# Shaping an antibody Fv against an endonuclease

The target was an endonuclease from Pseudomonadota: MAANVTVRGGELDLIMRDGGTWVFVEVRYRRNSDFGGAVASITRQKQQSLLRAAAVWLSRQGASFDSTDCRFDVLAVTGSQVEWLPNAFGQSE

The starting Fv, numbered sequentially along each chain, was: VH: QVQLVQSGAEVKKPGASVKVSCKAFGYTFTYHDIHWVRQAPGQGLEWVGWINPHSGLTKYAQKFQGRVTMTRDTSISTAYMELSRLRSDDTAVYYCARAVGILGIDWFSVWGQGTMVTVSS VL: DIQMTQSPSSVSASVGDRVTIACRASQDIDMDLNWYQQRPGKAPQLLIYAADILASGVPSRFSGSGSGTDFTLTINSLQPEDFATYYCQQSESKPFTFGGGTKLEIK

This is the structural model for those sequences.
């Protein structure tokens, strides 16, 4: 696994590689240990903003959501506790 | 490159069944849903149904419920759509499409070339 | 099911024109709207997803806008290769329904 951190317009907190998959990690800082609430606190407009930022970043790598495996993870931070929520926004059922 | 390759054209009589295949290349087959969409000659696009290749879970448009079955074989990265009790208004091009679902938003990123199914007496 | 209504059903325009195509959902679909281009005899191709994000390789003359129930596809400076039929599609809930299509004719 490789890590690559990008901070700028479009606002991607953390960008990582898991094998052939680009992993975009949204870091959510919470005052309590409700890690499920970290995902629920991300609005539809924030989701679209994240989607736009990831699309721009992938384009700079010569890639797209259509050409490479991608996922979004949430890293929930509560004080000193960290919970990694892989694929937190999974596909609809 | 990500690609979906479908089986060839079919000519069927009313009452028969057809099974269309859709083979996936260039990505992990079980990571993305497969949708089936049809288009009658000169008409618009009509959603037929969907399969999750990992779980095998399906959902069909109500007008096809009871006549369509979607399956997959993960060992050969292939999805299938079978439509039974064919009638002339089932004549259409049938497409498979790969969905990308990111942040709860889905779109059909790649389409197969289409399979013409002609139902005639 | 969510019904998608496109207008107009066809439009004629000249190269260089600005063309606007409307799509209306029968209920609020947030930003879960996609646009596809279908050239004659070809499979549809993704043009815009999530209401306003251009798919890879799509020229910047294409843009999408809208949220909720009313959405618009705009082509600035129409080119000859833009002759095609355009479909909107909602992805809020299954069945993922399509608009009836808009045929763009270049005069």

All structures and binding effects here were computed, not measured, and may be mistaken.

## The VH loops near target Phe65

The first design put tyrosine in place of VH Asp33, arginine in place of VH Val100 and threonine in place of VL Lys94. Predicted affinity was lower, so the starting Fv remained the reference, the design to build on. Val100 had grazed target Phe65, Asp66 and Gln91, and the others the target's C-terminal tail. The new complex could not be modelled reliably, leaving the loss unexplained.

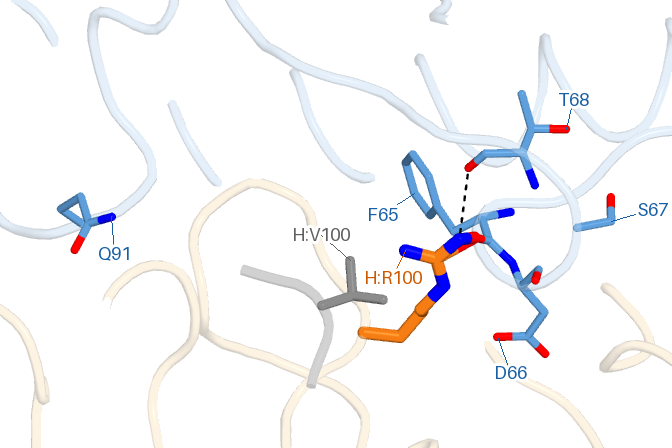
Arginine (orange) in place of VH Val100 (gray), with target Phe65, Asp66 and Gln91 (blue). Dashes in these pictures mark polar contacts in a single prediction; a bond that most other predictions lack is treated as absent in the text.

Isoleucine in place of VH Val100 and arginine in place of VH Asp106 made a better predicted binder, which became the reference. Isoleucine rested against target Phe65, which valine had only brushed. The added nonpolar contact may have outweighed the hydrogen bonds lost between VH Asp106 and target Ser92, and between VH Trp107 and target Asp66.

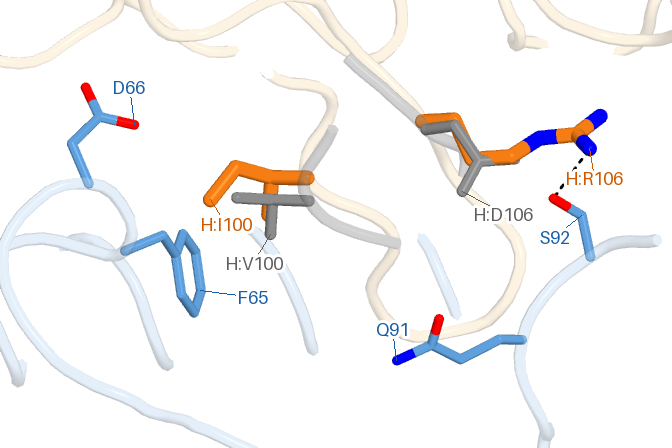
VH Ile100 and Arg106 replacing valine and aspartate, with target Phe65, Asp66 and Ser92.

Asparagine in place of VH Trp50 and aspartate in place of VH Ile100 were predicted to destabilize the complex and were dropped. Their respective contacts with target Glu93 and Phe65 vanished, and the Fv shifted. A carboxylate was probably a poor partner for the phenyl ring.

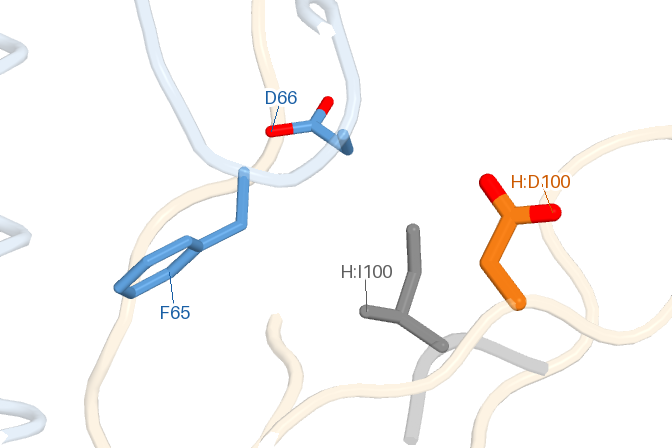
VH Asp100 replacing isoleucine, with target Phe65 and Asp66.

## The acidic loops and target Arg44

With asparagine in place of VH Tyr31 and arginine in place of VL Ala55, predicted affinity was higher, and both were kept. Tyrosine had leaned on target Asp69; now asparagine and neighbouring VH His32 hydrogen-bonded to it. Arginine formed a salt bridge to target Asp66, where alanine had made no lasting contact. Both plausibly suited this acidic loop.

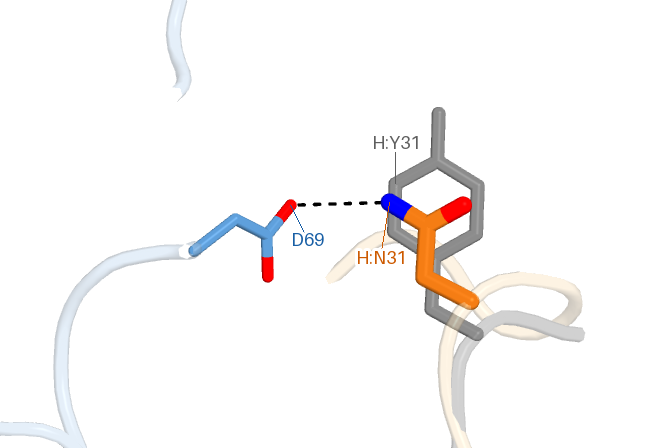
VH Asn31 replacing tyrosine, with target Asp69.

Lysine in place of VH Arg106 and leucine in place of VL Met31 left predicted affinity similar, and the reference stood. Lysine paired with target Glu93 and leucine added contact with target Gln45, but VL Asp30 lost its salt bridge to target Arg44, perhaps cancelling the gains.

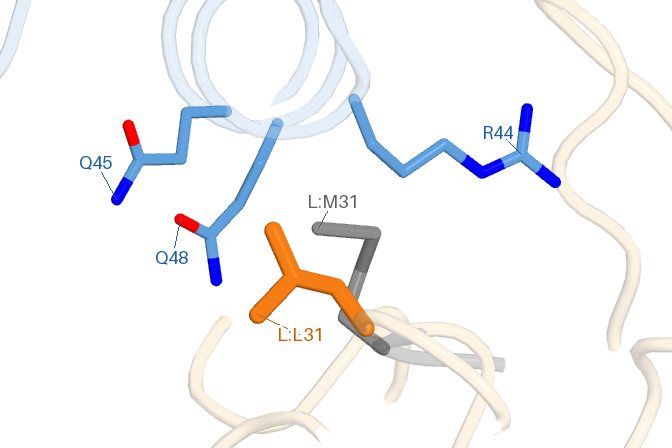
VL Leu31 replacing methionine, with target Arg44, Gln45 and Gln48.

Next came tyrosine in place of VH Arg98, methionine in place of VL Ile53 and asparagine in place of VL Ser93. This poorer predicted binder was set aside. Tyrosine lost arginine's hydrogen bond to the backbone of target Asp66, and methionine retained target Arg52 but not Leu51. Either loss could have mattered, despite new hydrogen bonds to Asp66 from elsewhere in VH.

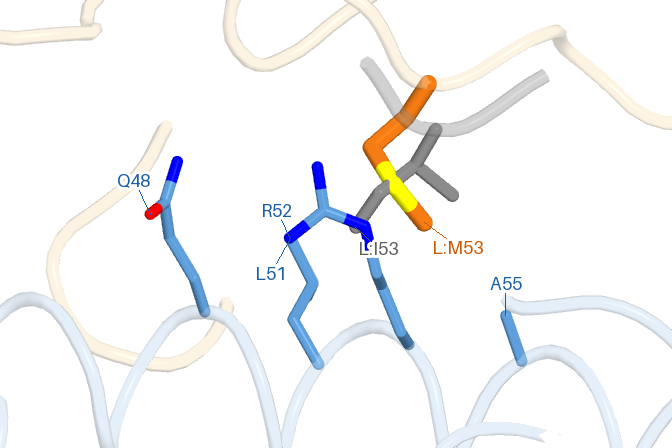
VL Met53 replacing isoleucine, with target Leu51 and Arg52.

Proline in place of VL Asp30 and arginine in place of VL Ser93 gave a comparable predicted binder and were not adopted. Arginine found no stable partner. Proline still lay against target Arg44 without the salt bridge, suggesting that this charge pair was dispensable.

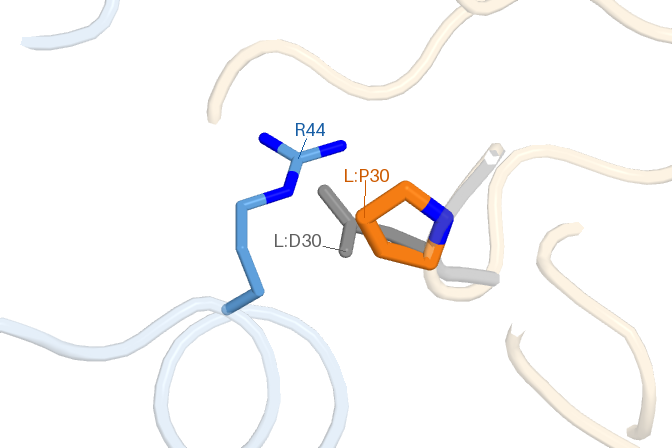
VL Pro30 replacing aspartate, with target Arg44.

Tyrosine in place of VH Arg106 and asparagine in place of VH Ser109 hardly changed predicted affinity, so the reference held. Tyrosine, like arginine, only skimmed the target's tail. Asparagine gained a hydrogen bond to target Asp66, which may merely have replaced bonds to water.

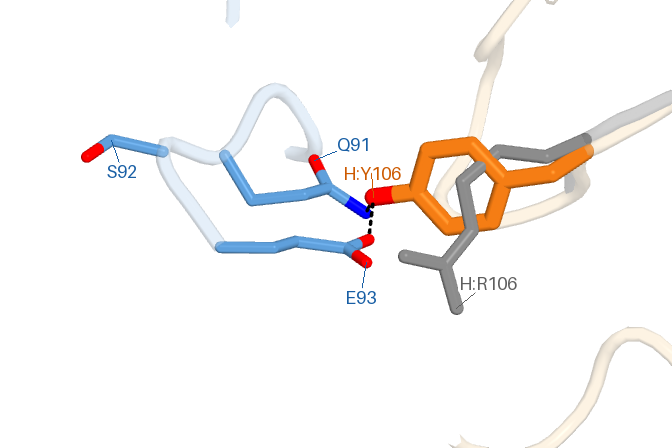
VH Tyr106 replacing arginine, with target Gln91, Ser92 and Glu93.

Aspartate in place of VH Arg106 and alanine in place of VL Arg55, both starting residues, lowered predicted affinity, so the arginines stayed. Alanine gave up the salt bridge to target Asp66, and VH His32 lost its bond to target Asp69. Adding negative charge near the target's acidic tail may also have hurt.

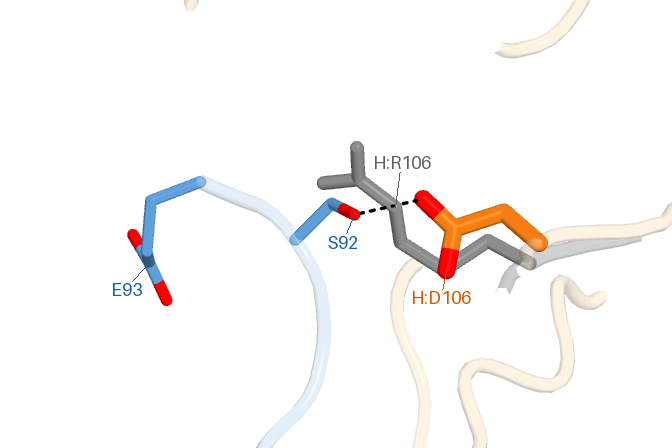
VH Asp106 replacing arginine, with target Ser92 and Glu93.

## Along the target helix

Phenylalanine in place of VH Ile105 and serine in place of VL Asp30 were predicted to stabilize the complex and entered the reference. Isoleucine had contacted target Leu51, whereas the ring also covered Arg44, Gln47 and Gln48. The VH Gly104 backbone gained a hydrogen bond to target Arg44. This broader fit probably outweighed losing aspartate's salt bridge.

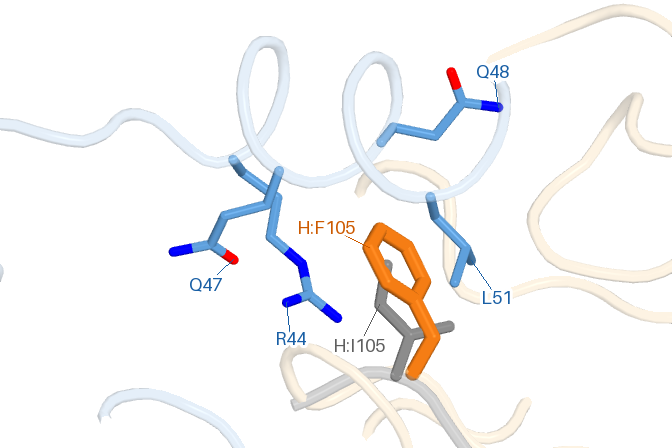
VH Phe105 replacing isoleucine, with target Arg44, Gln47, Gln48 and Leu51.

Tryptophan in place of VH Phe105 and glutamate in place of VL Met31 made a far poorer predicted binder, which was discarded. Tryptophan kept phenylalanine's partners, but glutamate lost target Arg44 and Gln45. Hydrogen bonds from VH Gly104 to target Arg44 and from VL Asp52 to target Gln48 also disappeared. Extra bulk, the new charge or both may have disturbed the fit.

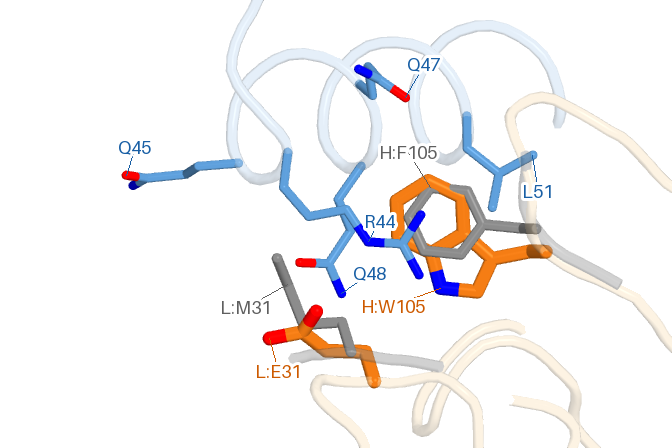
VH Trp105 and VL Glu31 replacing phenylalanine and methionine, with target Arg44, Gln48 and Leu51.

With leucine in place of VL Met31 and lysine in place of VL Arg55, predicted affinity was about level, and the reference remained. Each preserved its predecessor's chemistry: leucine lay along target Arg44, Gln45 and Gln48, and lysine kept the salt bridge to target Asp66.

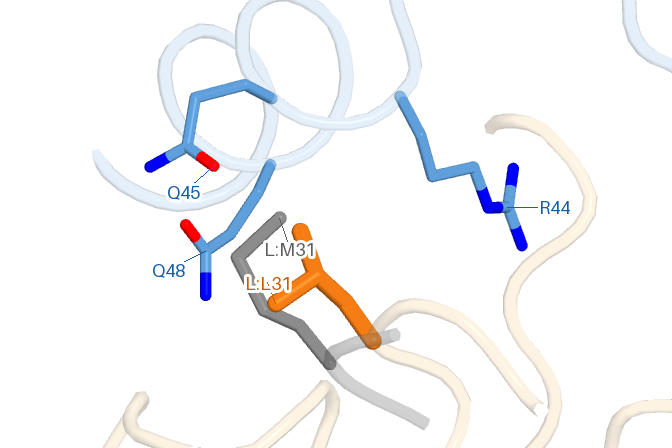
VL Leu31 replacing methionine, beside target Arg44, Gln45 and Gln48.

Leucine in place of both VH Phe108 and VL Met31 was predicted to be roughly neutral and was not carried forward. Neither residue at VH 108 engaged the target consistently, and VL Leu31 again reproduced methionine's contacts.

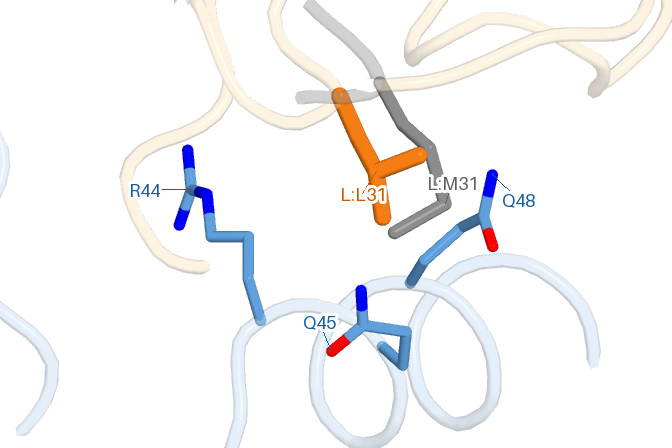
Leucine in place of VL Met31, with target Arg44, Gln45 and Gln48.

## Around target Phe72 and the tail

Tyrosine in place of VH Leu103 and glutamate in place of VL Ser30 lowered predicted affinity, and neither was kept. The contacts did not explain this: tyrosine retained target Gln47, Leu50, Leu51, Phe72 and Phe89, and glutamate restored a salt bridge to target Arg44. Possibly the largely nonpolar site accommodated a bulky, hydroxyl-bearing ring poorly.

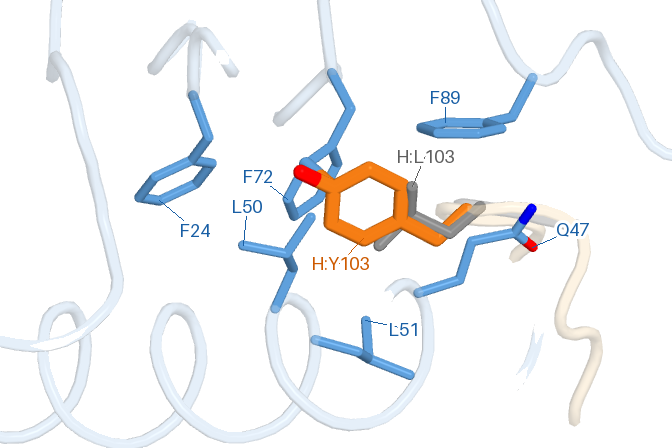
VH Tyr103 replacing leucine, with target Leu50, Leu51, Phe72 and Phe89.

Asparagine in place of both VH Asp33 and VH Gly101, with leucine in place of VH Ile102, raised predicted affinity and gave a new reference. VH Asn33 hydrogen-bonded to target Glu93, which aspartate may have repelled, and VH Asn52 bonded to that residue's backbone. Leucine added target Cys70 to its contacts with Leu51, Phe65 and Phe72, while VH Asn101 only brushed the tail. No replacement could be credited alone.

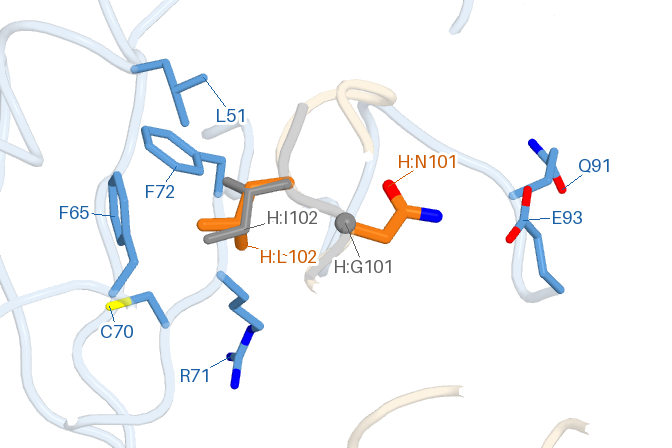
VH Leu102 and Asn101 replacing isoleucine and glycine, with target Phe65, Cys70, Phe72 and Glu93.

Asparagine in place of VH Arg98, tryptophan in place of VH Leu103 and phenylalanine in place of VL Met31 were predicted to destabilize the complex and were dropped. Asparagine lost the bond to the backbone of target Asp66, and tryptophan lost target Leu51. Phenylalanine kept methionine's partners, making the VH replacements the likelier causes.

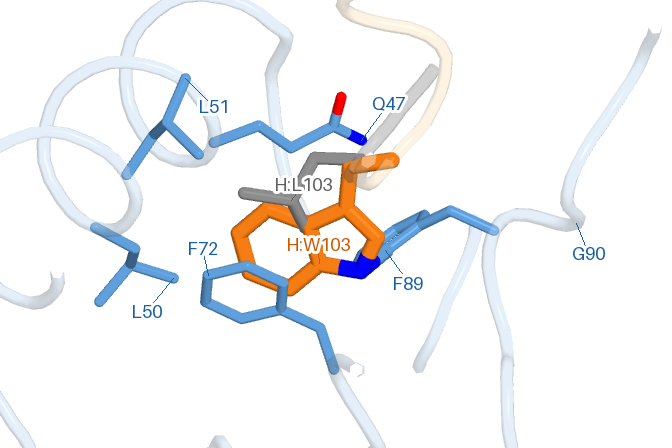
VH Trp103 replacing leucine, with target Leu50, Leu51, Phe72 and Phe89.

## The whole interface

The best design, a far better predicted binder than the start, was: VH: QVQLVQSGAEVKKPGASVKVSCKAFGYTFTNHNIHWVRQAPGQGLEWVGWINPHSGLTKYAQKFQGRVTMTRDTSISTAYMELSRLRSDDTAVYYCARAINLLGFRWFSVWGQGTMVTVSS VL: DIQMTQSPSSVSASVGDRVTIACRASQDISMDLNWYQQRPGKAPQLLIYAADILRSGVPSRFSGSGSGTDFTLTINSLQPEDFATYYCQQSESKPFTFGGGTKLEIK

It carried VH Asn31, Asn33, Ile100, Asn101, Leu102, Phe105 and Arg106 with VL Ser30 and Arg55, and its interface was modelled with confidence.

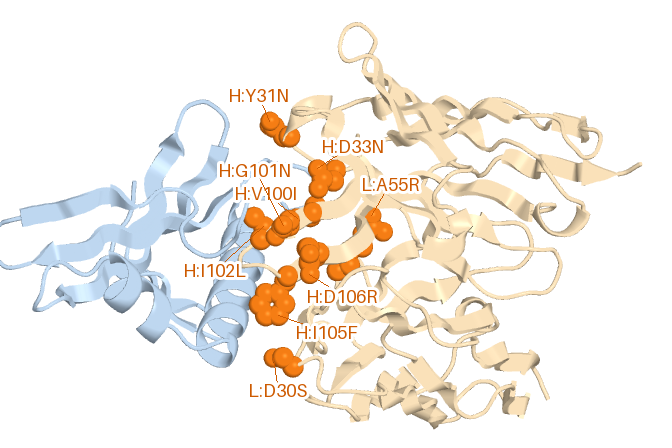
The final complex, with the target pale blue, the Fv pale orange and replaced side chains as orange spheres.

The predictions favored a nonpolar centre supplied by CDR-H3: VH Ile100, Leu102, Leu103 and Trp107 over the patch around target Leu51, Phe65 and Phe72, with VH Phe105 along the helix. Methionine or leucine served at VL 31.

Around that centre, they favored hydrogen-bond donors and positive charges facing the target's acids: VH Asn31 and His32 for Asp69, VH Arg98 and arginine or lysine at VL 55 for Asp66, and VH Asn33 for Glu93. VL Asp32 and Asp52 paired with target Arg44 and Arg52, while VL 30 appeared not to need a charge.

They argued against charge at VH 100 or VL 31, large rings at VH 103, tryptophan at VH 105 and removal of VH Arg98, although each was tested only alongside other replacements.